Student: The target is a four-helix bundle copper-binding protein from Persephonella sp.

Target sequence: MSKKLKFGLINLIFFKLSFAQSISELQIKYQKLACKILEKSYQTCFEASQRLNIFKDSDGCNELSLEILSATVEEYKKTDKAFMELAKRASIVCFKACMGDDEVLNNIRNECNTR

Starting nanobody, numbered sequentially along the chain: EVQLVESGGGLVQPGGSLRLSCAASGVGKFRTIVGWFRQAPGKGREFVATHARSNSGGRTNYADSVKGRFTISRDNAGNSVYLQMNSLRAEDTAVYYCLFLRIAVFLTDSPFVYWGQGTQVTVSS

Predicted complex (target, then binder):
Amino acid sequence: MSKKLKFGLINLIFFKLSFAQSISELQIKYQKLACKILEKSYQTCFEASQRLNIFKDSDGCNELSLEILSATVEEYKKTDKAFMELAKRASIVCFKACMGDDEVLNNIRNECNTR
Amino acid sequence: EVQLVESGGGLVQPGGSLRLSCAASGVGKFRTIVGWFRQAPGKGREFVATHARSNSGGRTNYADSVKGRFTISRDNAGNSVYLQMNSLRAEDTAVYYCLFLRIAVFLTDSPFVYWGQGTQVTVSS
Repeated sequence: MSKKLKFGLINLIFFKLSFAQSISELQIKYQKLACKILEKSYQTCFEASQRLNIFKDSDGCNELSLEILSATVEEYKKTDKAFMELAKRASIVCFKACMGDDEVLNNIRNECNTR
Repeated sequence: EVQLVESGGGLVQPGGSLRLSCAASGVGKFRTIVGWFRQAPGKGREFVATHARSNSGGRTNYADSVKGRFTISRDNAGNSVYLQMNSLRAEDTAVYYCLFLRIAVFLTDSPFVYWGQGTQVTVSS
């Protein structure tokens, strides 16, 4: 292998490693944001229903979950597919929290907490 | 600081009407669900009505006991909430509390819910 070819291959490998590190850092930031949104959605809807008794039936909980969906999309001003799926997931978490489903919090913590 | 002040309560005969108002300050531009709860003597606080603002003009929800008789509304700025109470009955006698529920999912330490001090409604002959 010539020195020029070997040098070009080393630079290409270094570029790919730096790009992979940047992608990993972006994925970690997204995961942290997603976890904060899901946990806050749980807390908000659990408070409203289980502690304040405001939305204690399925119709009320559905209304609250739709407001969480709308608020999440509006406040973050994001429309990409991954974020829209996150917003829908936050709405589902809200509905389950509102209906008193304790299992959903454990699932969020297992997914988001690296132990 | 969020502050809620109710007004418009009083004494009214059965079949009469009252309009309650709740003026809010310190809520800023937060997206909120607003509502009314009531508490009769010796009972817990019970849900009356909510208004959740949405892009399509808002969603309302009412307790079955007041549906068709009470109407919740909110001004354009969202800083005042109203409860129009028609066809009042003795069982509507209670202290009425307005509620602002903050539904923003950002990581703030602000309380999720704010209550007013209450306004008395008495329906009696």

Tutor: All structures and changes in binding here are computed predictions, not measurements.

Student: What does L107V do in the binder's CDR3?

Tutor: Predicted binding is essentially unchanged. Leucine rests against target K36, while the shorter valine only grazes target K40, and binder F112 loses touch with target T44 and E47. These contacts seem to matter little here. The starting design remains the running best.

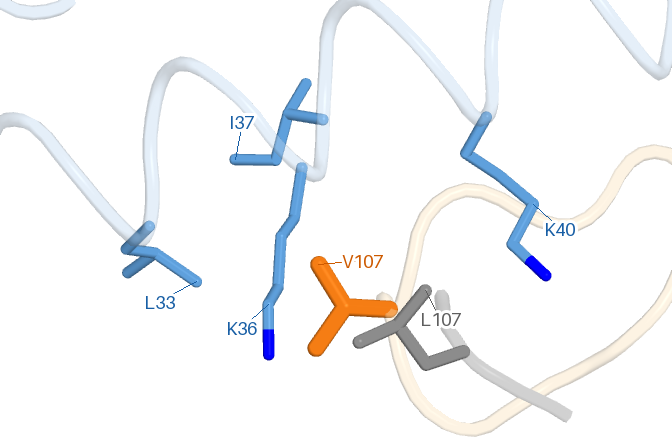
L107V near target L33, K36, I37 and K40, with the old side chain gray, the new one orange and target residues blue. Throughout, dashed lines are the polar contacts of just the one model drawn; the text counts only contacts that most of the models share.

Student: And A104R, in the same loop?

Tutor: It ranks about the same and is not kept. Alanine hardly reaches target E75, whereas arginine lies against it and forms a salt bridge. Meanwhile binder L101 loses its contact with target A48. An attractive charge pair does not guarantee a net gain.

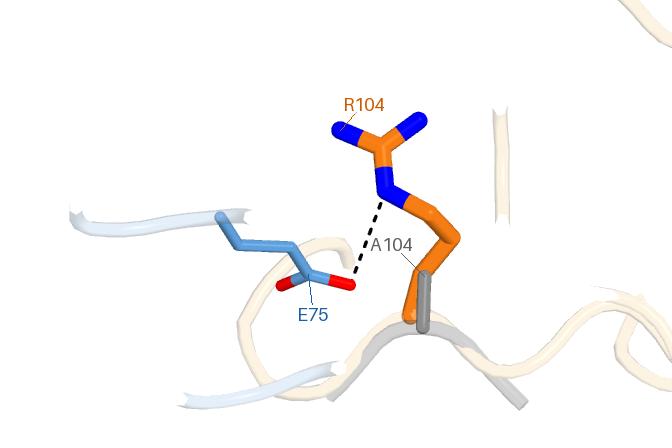
A104R beside target E75.

Student: What about F106W?

Tutor: Again, predicted binding holds level, so the start stands. Phenylalanine lies against target E75 and Y76. Tryptophan spreads across target I37, K40, T72 and Y76, with a hydrogen bond to Y76 and a backbone one to K36. The contacts don't explain why this broader footprint brings no benefit.

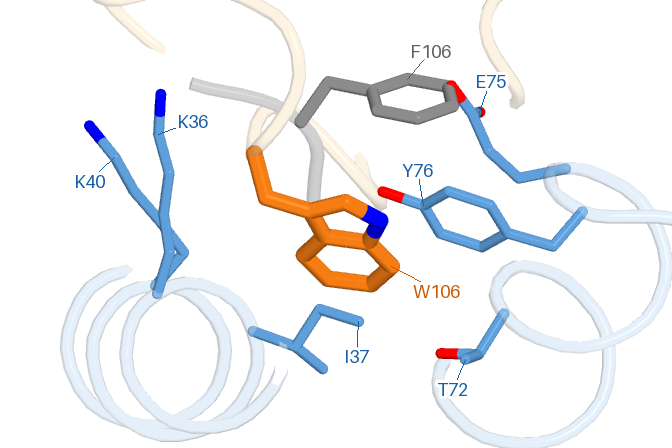
F106W with target K36, I37, K40, T72, E75 and Y76.

Student: How does L99Y+A104Y+F106Y+L107P fare?

Tutor: It ranks much like the start and is set aside. Binder position 99 has no stable contact with either side chain. The new Y104 only brushes target K40, Y106 has a fainter hold on target E75 and Y76, and P107 gives up the contact with target K36. This suggests the original side chains contribute little at these positions.

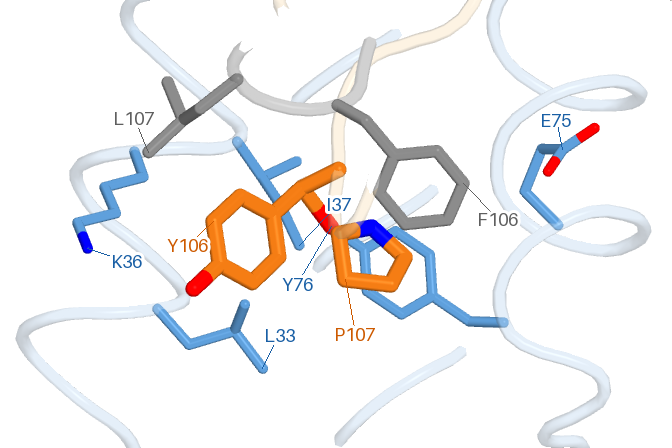
F106Y and L107P near target L33, K36, I37, E75 and Y76.

Student: What happens with V105L+F106G?

Tutor: Predicted binding is about the same, and neither substitution carries forward. Like valine, L105 touches target K40 and I68, and its backbone now hydrogen-bonds to target E75 and Y76. G106 replaces the ring's contacts with backbone bonds to target K36 and E75. The ring appears dispensable, perhaps because the backbone can do the work.

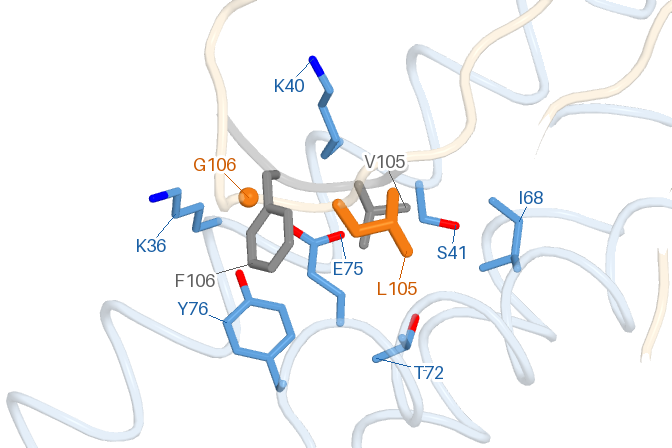
V105L and F106G among target K36, K40, S41, I68, T72, E75 and Y76.

Student: And A104S?

Tutor: Predicted binding is improved, and this becomes the running best. Where alanine scarcely meets target E75, the serine hydroxyl hydrogen-bonds to it. The backbone of binder V105 also bonds to E75, and framework W115 gains a contact with target L52. Since arginine reaches E75 without helping, I infer that a short donor is what suits this spot, perhaps by holding the loop close.

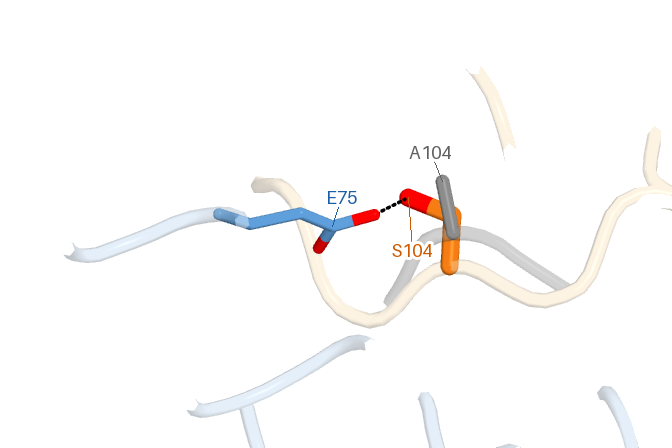
A104S beside target E75.

Student: With S104 in place, what does L101F+F106D do?

Tutor: It ranks better, and both substitutions join the running best. In CDR3, L101 touches target A48, while phenylalanine covers target T44, E47, A48 and L52. D106 keeps the backbone bond to target E75 but brings a negative charge near that glutamate. The broad ring contact at 101 is the likelier benefit, though neither substitution is tested alone.

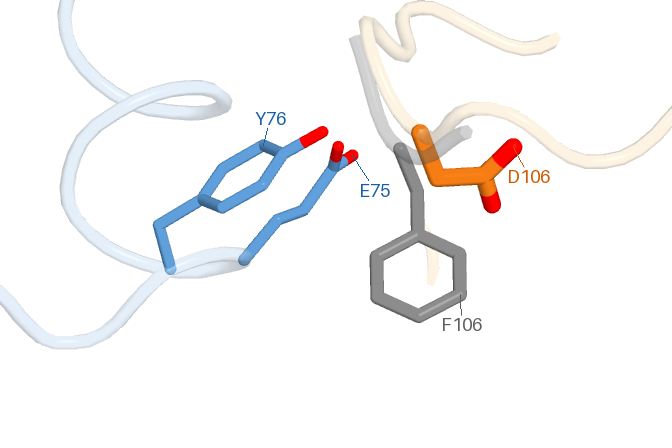
F106D near target E75 and Y76.

Student: What about V105L by itself?

Tutor: Predicted binding is reduced, so valine stays. In the running best, V105 nestles among target I37, S41, I68 and T72. Leucine trades T72 for K40, and the backbone bonds from binder S104 to target T44 and binder R59 to target E63 disappear. The longer side chain may fit this arrangement of the loop poorly, although it is tolerated in the earlier variant with G106.

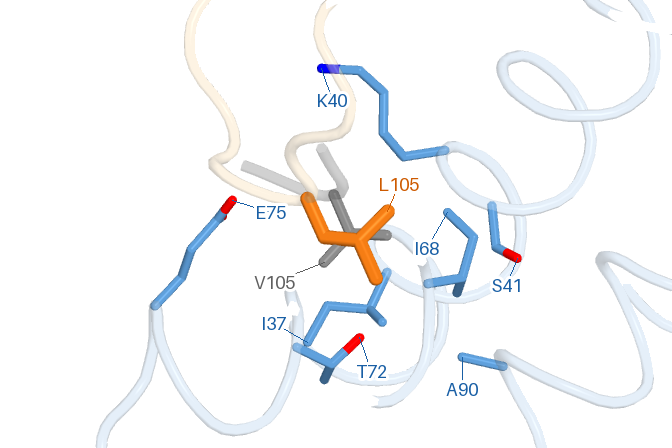
V105L among target I37, K40, S41, I68, T72, E75 and A90.

Student: How does F101M+S104R compare?

Tutor: It ranks worse and is dropped. M101 keeps much of the ring's footprint but misses target L52. R104 loses serine's hydrogen bond to target E75 and sits near the positive target K40. The backbones of binder V105 and D106 also let go of E75. Either substitution could be responsible.

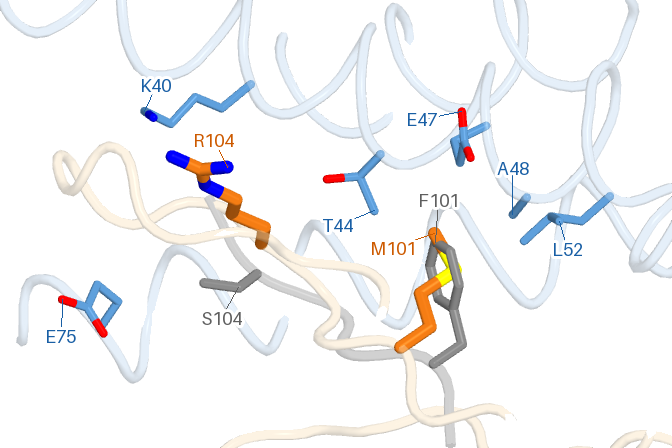
F101M and S104R with target K40, T44, E47, A48, L52 and E75.

Student: What does F112N do, further along CDR3?

Tutor: It improves predicted binding and gives a new running best. Phenylalanine lies across target K40, Q43, T44 and E47, all polar or charged, whereas asparagine hydrogen-bonds to T44. Binder V113 gains a contact with target E47, and binder D106 no longer crowds the like charge of target E75. A small polar side chain probably suits this surface better than an oily ring.

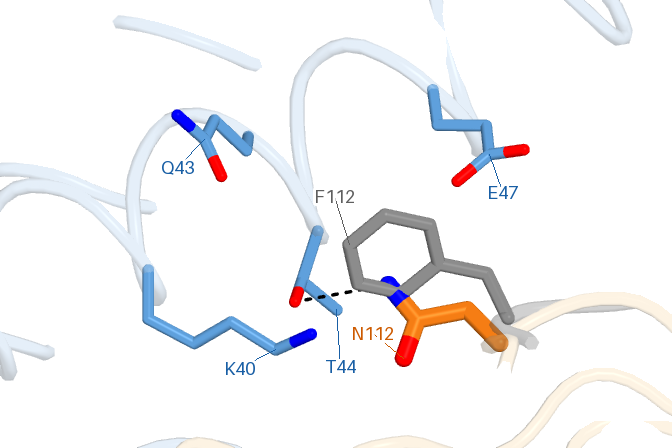
F112N beside target K40, Q43, T44 and E47.

Student: And K29S+R31H+V105L+L107P?

Tutor: That ranks far worse, and none of it is kept. In CDR1, position 29 has no lasting contact either way, while H31 turns arginine's salt bridges with target E67 and E74 into hydrogen bonds. L105 gains target K40 but loses Y76, and P107 loses target K40. The backbone bond from binder S104 to target T44 vanishes, as it does with V105L alone. Leucine is therefore a suspect, but the large drop cannot be assigned to one substitution.

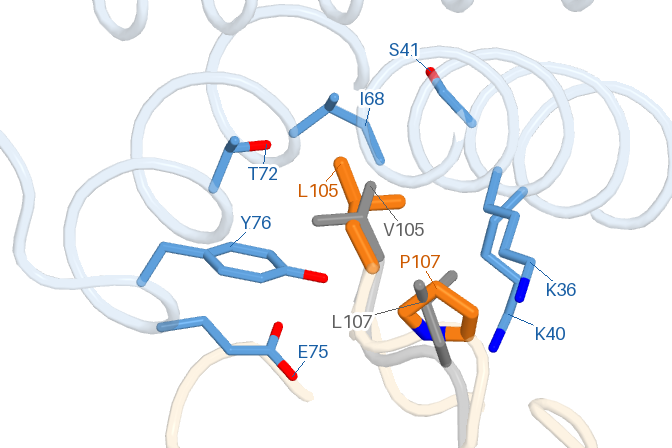
V105L and L107P with target K36, K40, S41, I68, T72, E75 and Y76.

Student: What comes of T50F+F101D?

Tutor: Predicted binding is reduced, and the running best stands. In CDR2, F50 adds target L52 to threonine's contact with target I54. D101 forms a salt bridge with target R51 but abandons the ring's patch on target T44, E47, A48 and L52. The charge pair may be a poor trade for that coverage, though T50F could also contribute.

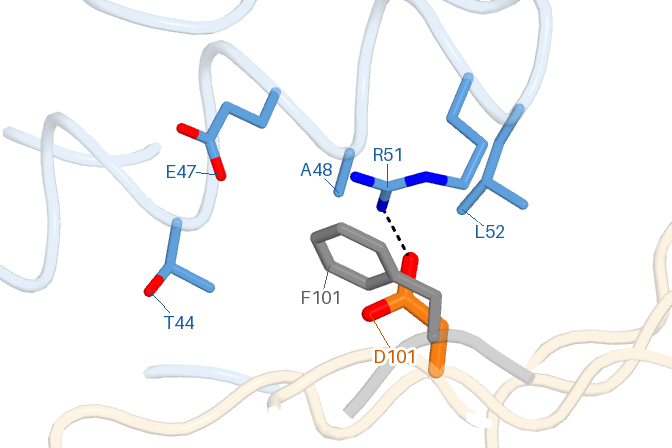
F101D with target T44, E47, A48, R51 and L52.

Student: What about R31H alone?

Tutor: Predicted binding is roughly unchanged, so arginine stays. Histidine replaces the salt bridges to target E67 and E74 with hydrogen bonds and still lies against target S70 and A71. Binder S54 also picks up a hydrogen bond to E67. Polar bonding seems sufficient here, and R31H by itself does not account for the large drop in the variant that also carries K29S+V105L+L107P.

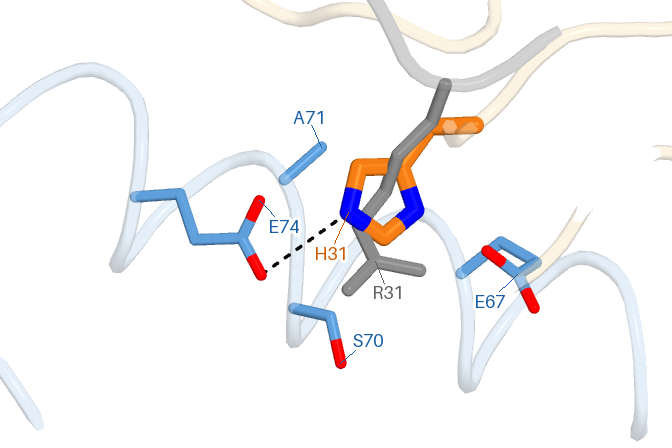
R31H with target E67, S70, A71 and E74.

Student: And R31F+L107Y?

Tutor: The pair ranks worse and is discarded. F31 makes no stable contact, forfeiting the salt bridges to target E67 and E74, although binder K29 now pairs with E74. Y107 keeps target K36 and exchanges K40 for L33. The loss at 31 is a plausible cause, but this variant doesn't isolate it.

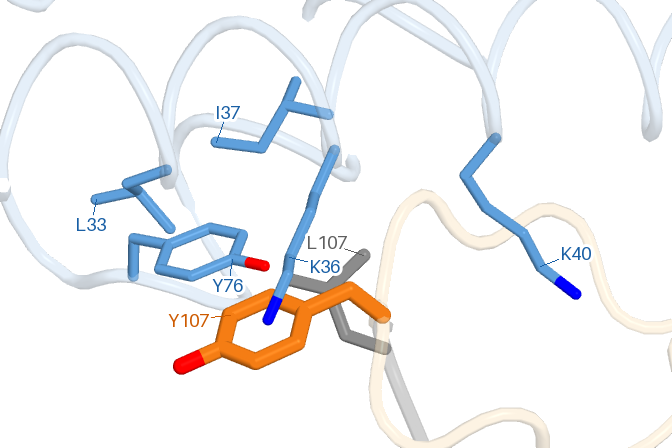
L107Y near target L33, K36, I37, K40 and Y76.

Student: How about R31L?

Tutor: It reduces predicted binding and is not kept. Leucine loses arginine's salt bridges along with its contacts to target S70 and A71. With only this position changed, the result suggests that the target's glutamates need a polar partner, which a hydrocarbon side chain cannot provide.

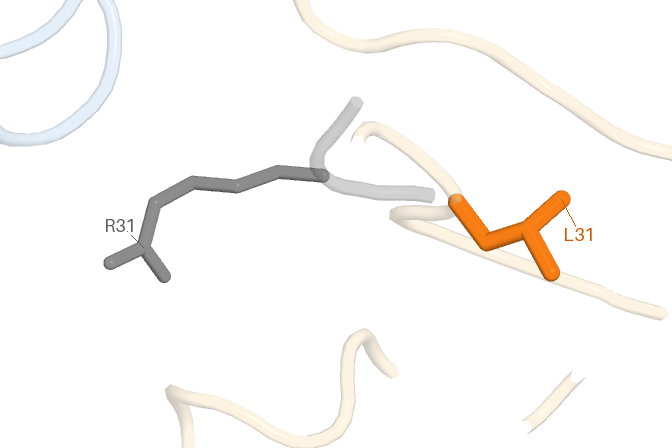
R31L with the old binder laid onto the new pose and no target residue close enough to be drawn.

Student: What does F101Y+S104N do?

Tutor: Predicted binding is sharply reduced, so F101 and S104 remain. Y101 hydrogen-bonds to the backbone of target T44 and still touches A48, but loses E47 and L52. N104 only skims target K40 and T44, without serine's bond to E75. Binder I103 also loses target I68, and binder V105 loses target I37 and S41. Together, two modest chemical changes appear to unseat this stretch of CDR3.

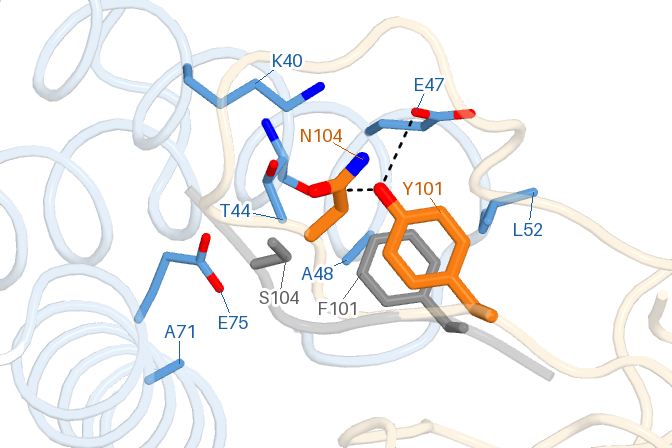
F101Y and S104N with target K40, T44, E47, A48, L52, A71 and E75.

Student: And A52L+V105T+L107V+D109L?

Tutor: This variant ranks better and becomes the running best. In CDR2, binder L52 lies against target E63 and E67, where alanine only grazes target F55 and E63. T105, similar in shape to valine, keeps the contacts with target I37, S41 and I68 and adds a hydrogen bond to target T72. V107 touches target K36 and I37, and its backbone bonds to target Y76. L109 makes a backbone bond to target K40, where aspartate has no stable contact. The credit belongs to the group, and L107V alone makes no difference in the starting design.

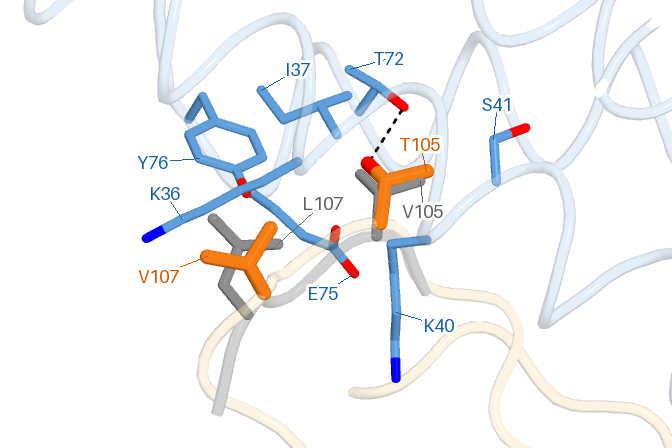
V105T and L107V among target K36, I37, K40, S41, T72, E75 and Y76.

Student: What about R31M?

Tutor: It ranks worse, and arginine is retained. Methionine is long and flexible but only brushes target E67, losing the salt bridges to E67 and E74 and the contacts with S70 and A71. Length evidently does not make up for missing polar groups.

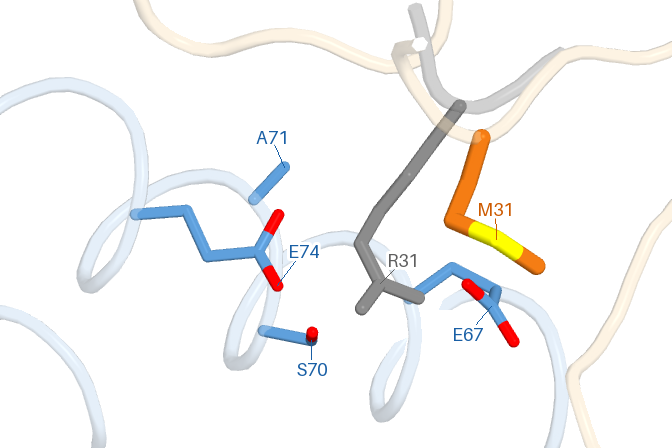
R31M near target E67, S70, A71 and E74.

Student: Which design is best overall?

Tutor: The one carrying A52L+L101F+A104S+V105T+F106D+L107V+D109L+F112N. It ranks far better than the start, and its interface is predicted with confidence.

Final sequence: EVQLVESGGGLVQPGGSLRLSCAASGVGKFRTIVGWFRQAPGKGREFVATHLRSNSGGRTNYADSVKGRFTISRDNAGNSVYLQMNSLRAEDTAVYYCLFFRISTDVTLSPNVYWGQGTQVTVSS

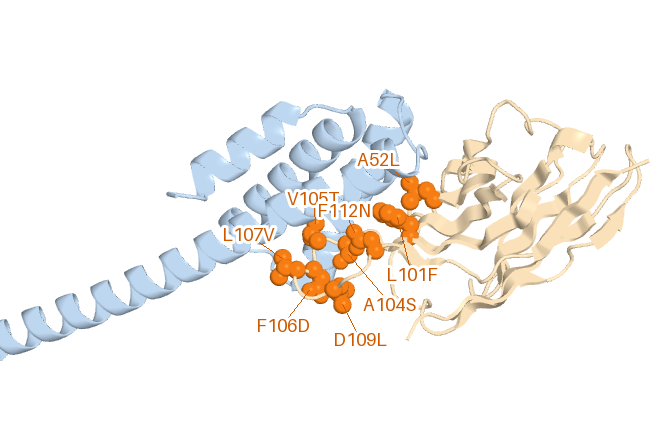
The final complex, with the target pale blue, the binder pale orange and side chains that differ from the start as orange spheres.

Student: So what does this target want from a binder?

Tutor: The predictions favor a CDR3 fitted closely to the target's helices. Single substitutions support serine at binder 104, bonding to target E75, and asparagine at binder 112, bonding to target T44. They also favor a hydrogen-bond donor at binder 31 for target E67 and E74, with arginine and histidine doing about equally well.

With less certainty, since they arrive in combinations, the predictions favor phenylalanine at binder 101 over target T44, E47, A48 and L52, and leucine at binder 52 against target E63 and E67. Binder 105 seems to suit a compact, branched threonine or valine among target I37, S41, I68 and T72. Binder 106, 107 and 109 contribute backbone bonds, and 106 tolerates very different side chains.

The modelled interface also rests on positions that are never varied. Binder I103 meets target L64, E67 and I68, binder R59 pairs with target D57 and E63, and binder I33, F37 and W115 cover the hydrophobic patch of target L52, I54 and F55.

The predictions argue against nonpolar side chains at binder 31, leucine at 105 in the improved loop, and replacing F101 and S104 together. They also warn against choosing a substitution just for its extra contacts, since a larger footprint or a new salt bridge can leave predicted binding unchanged.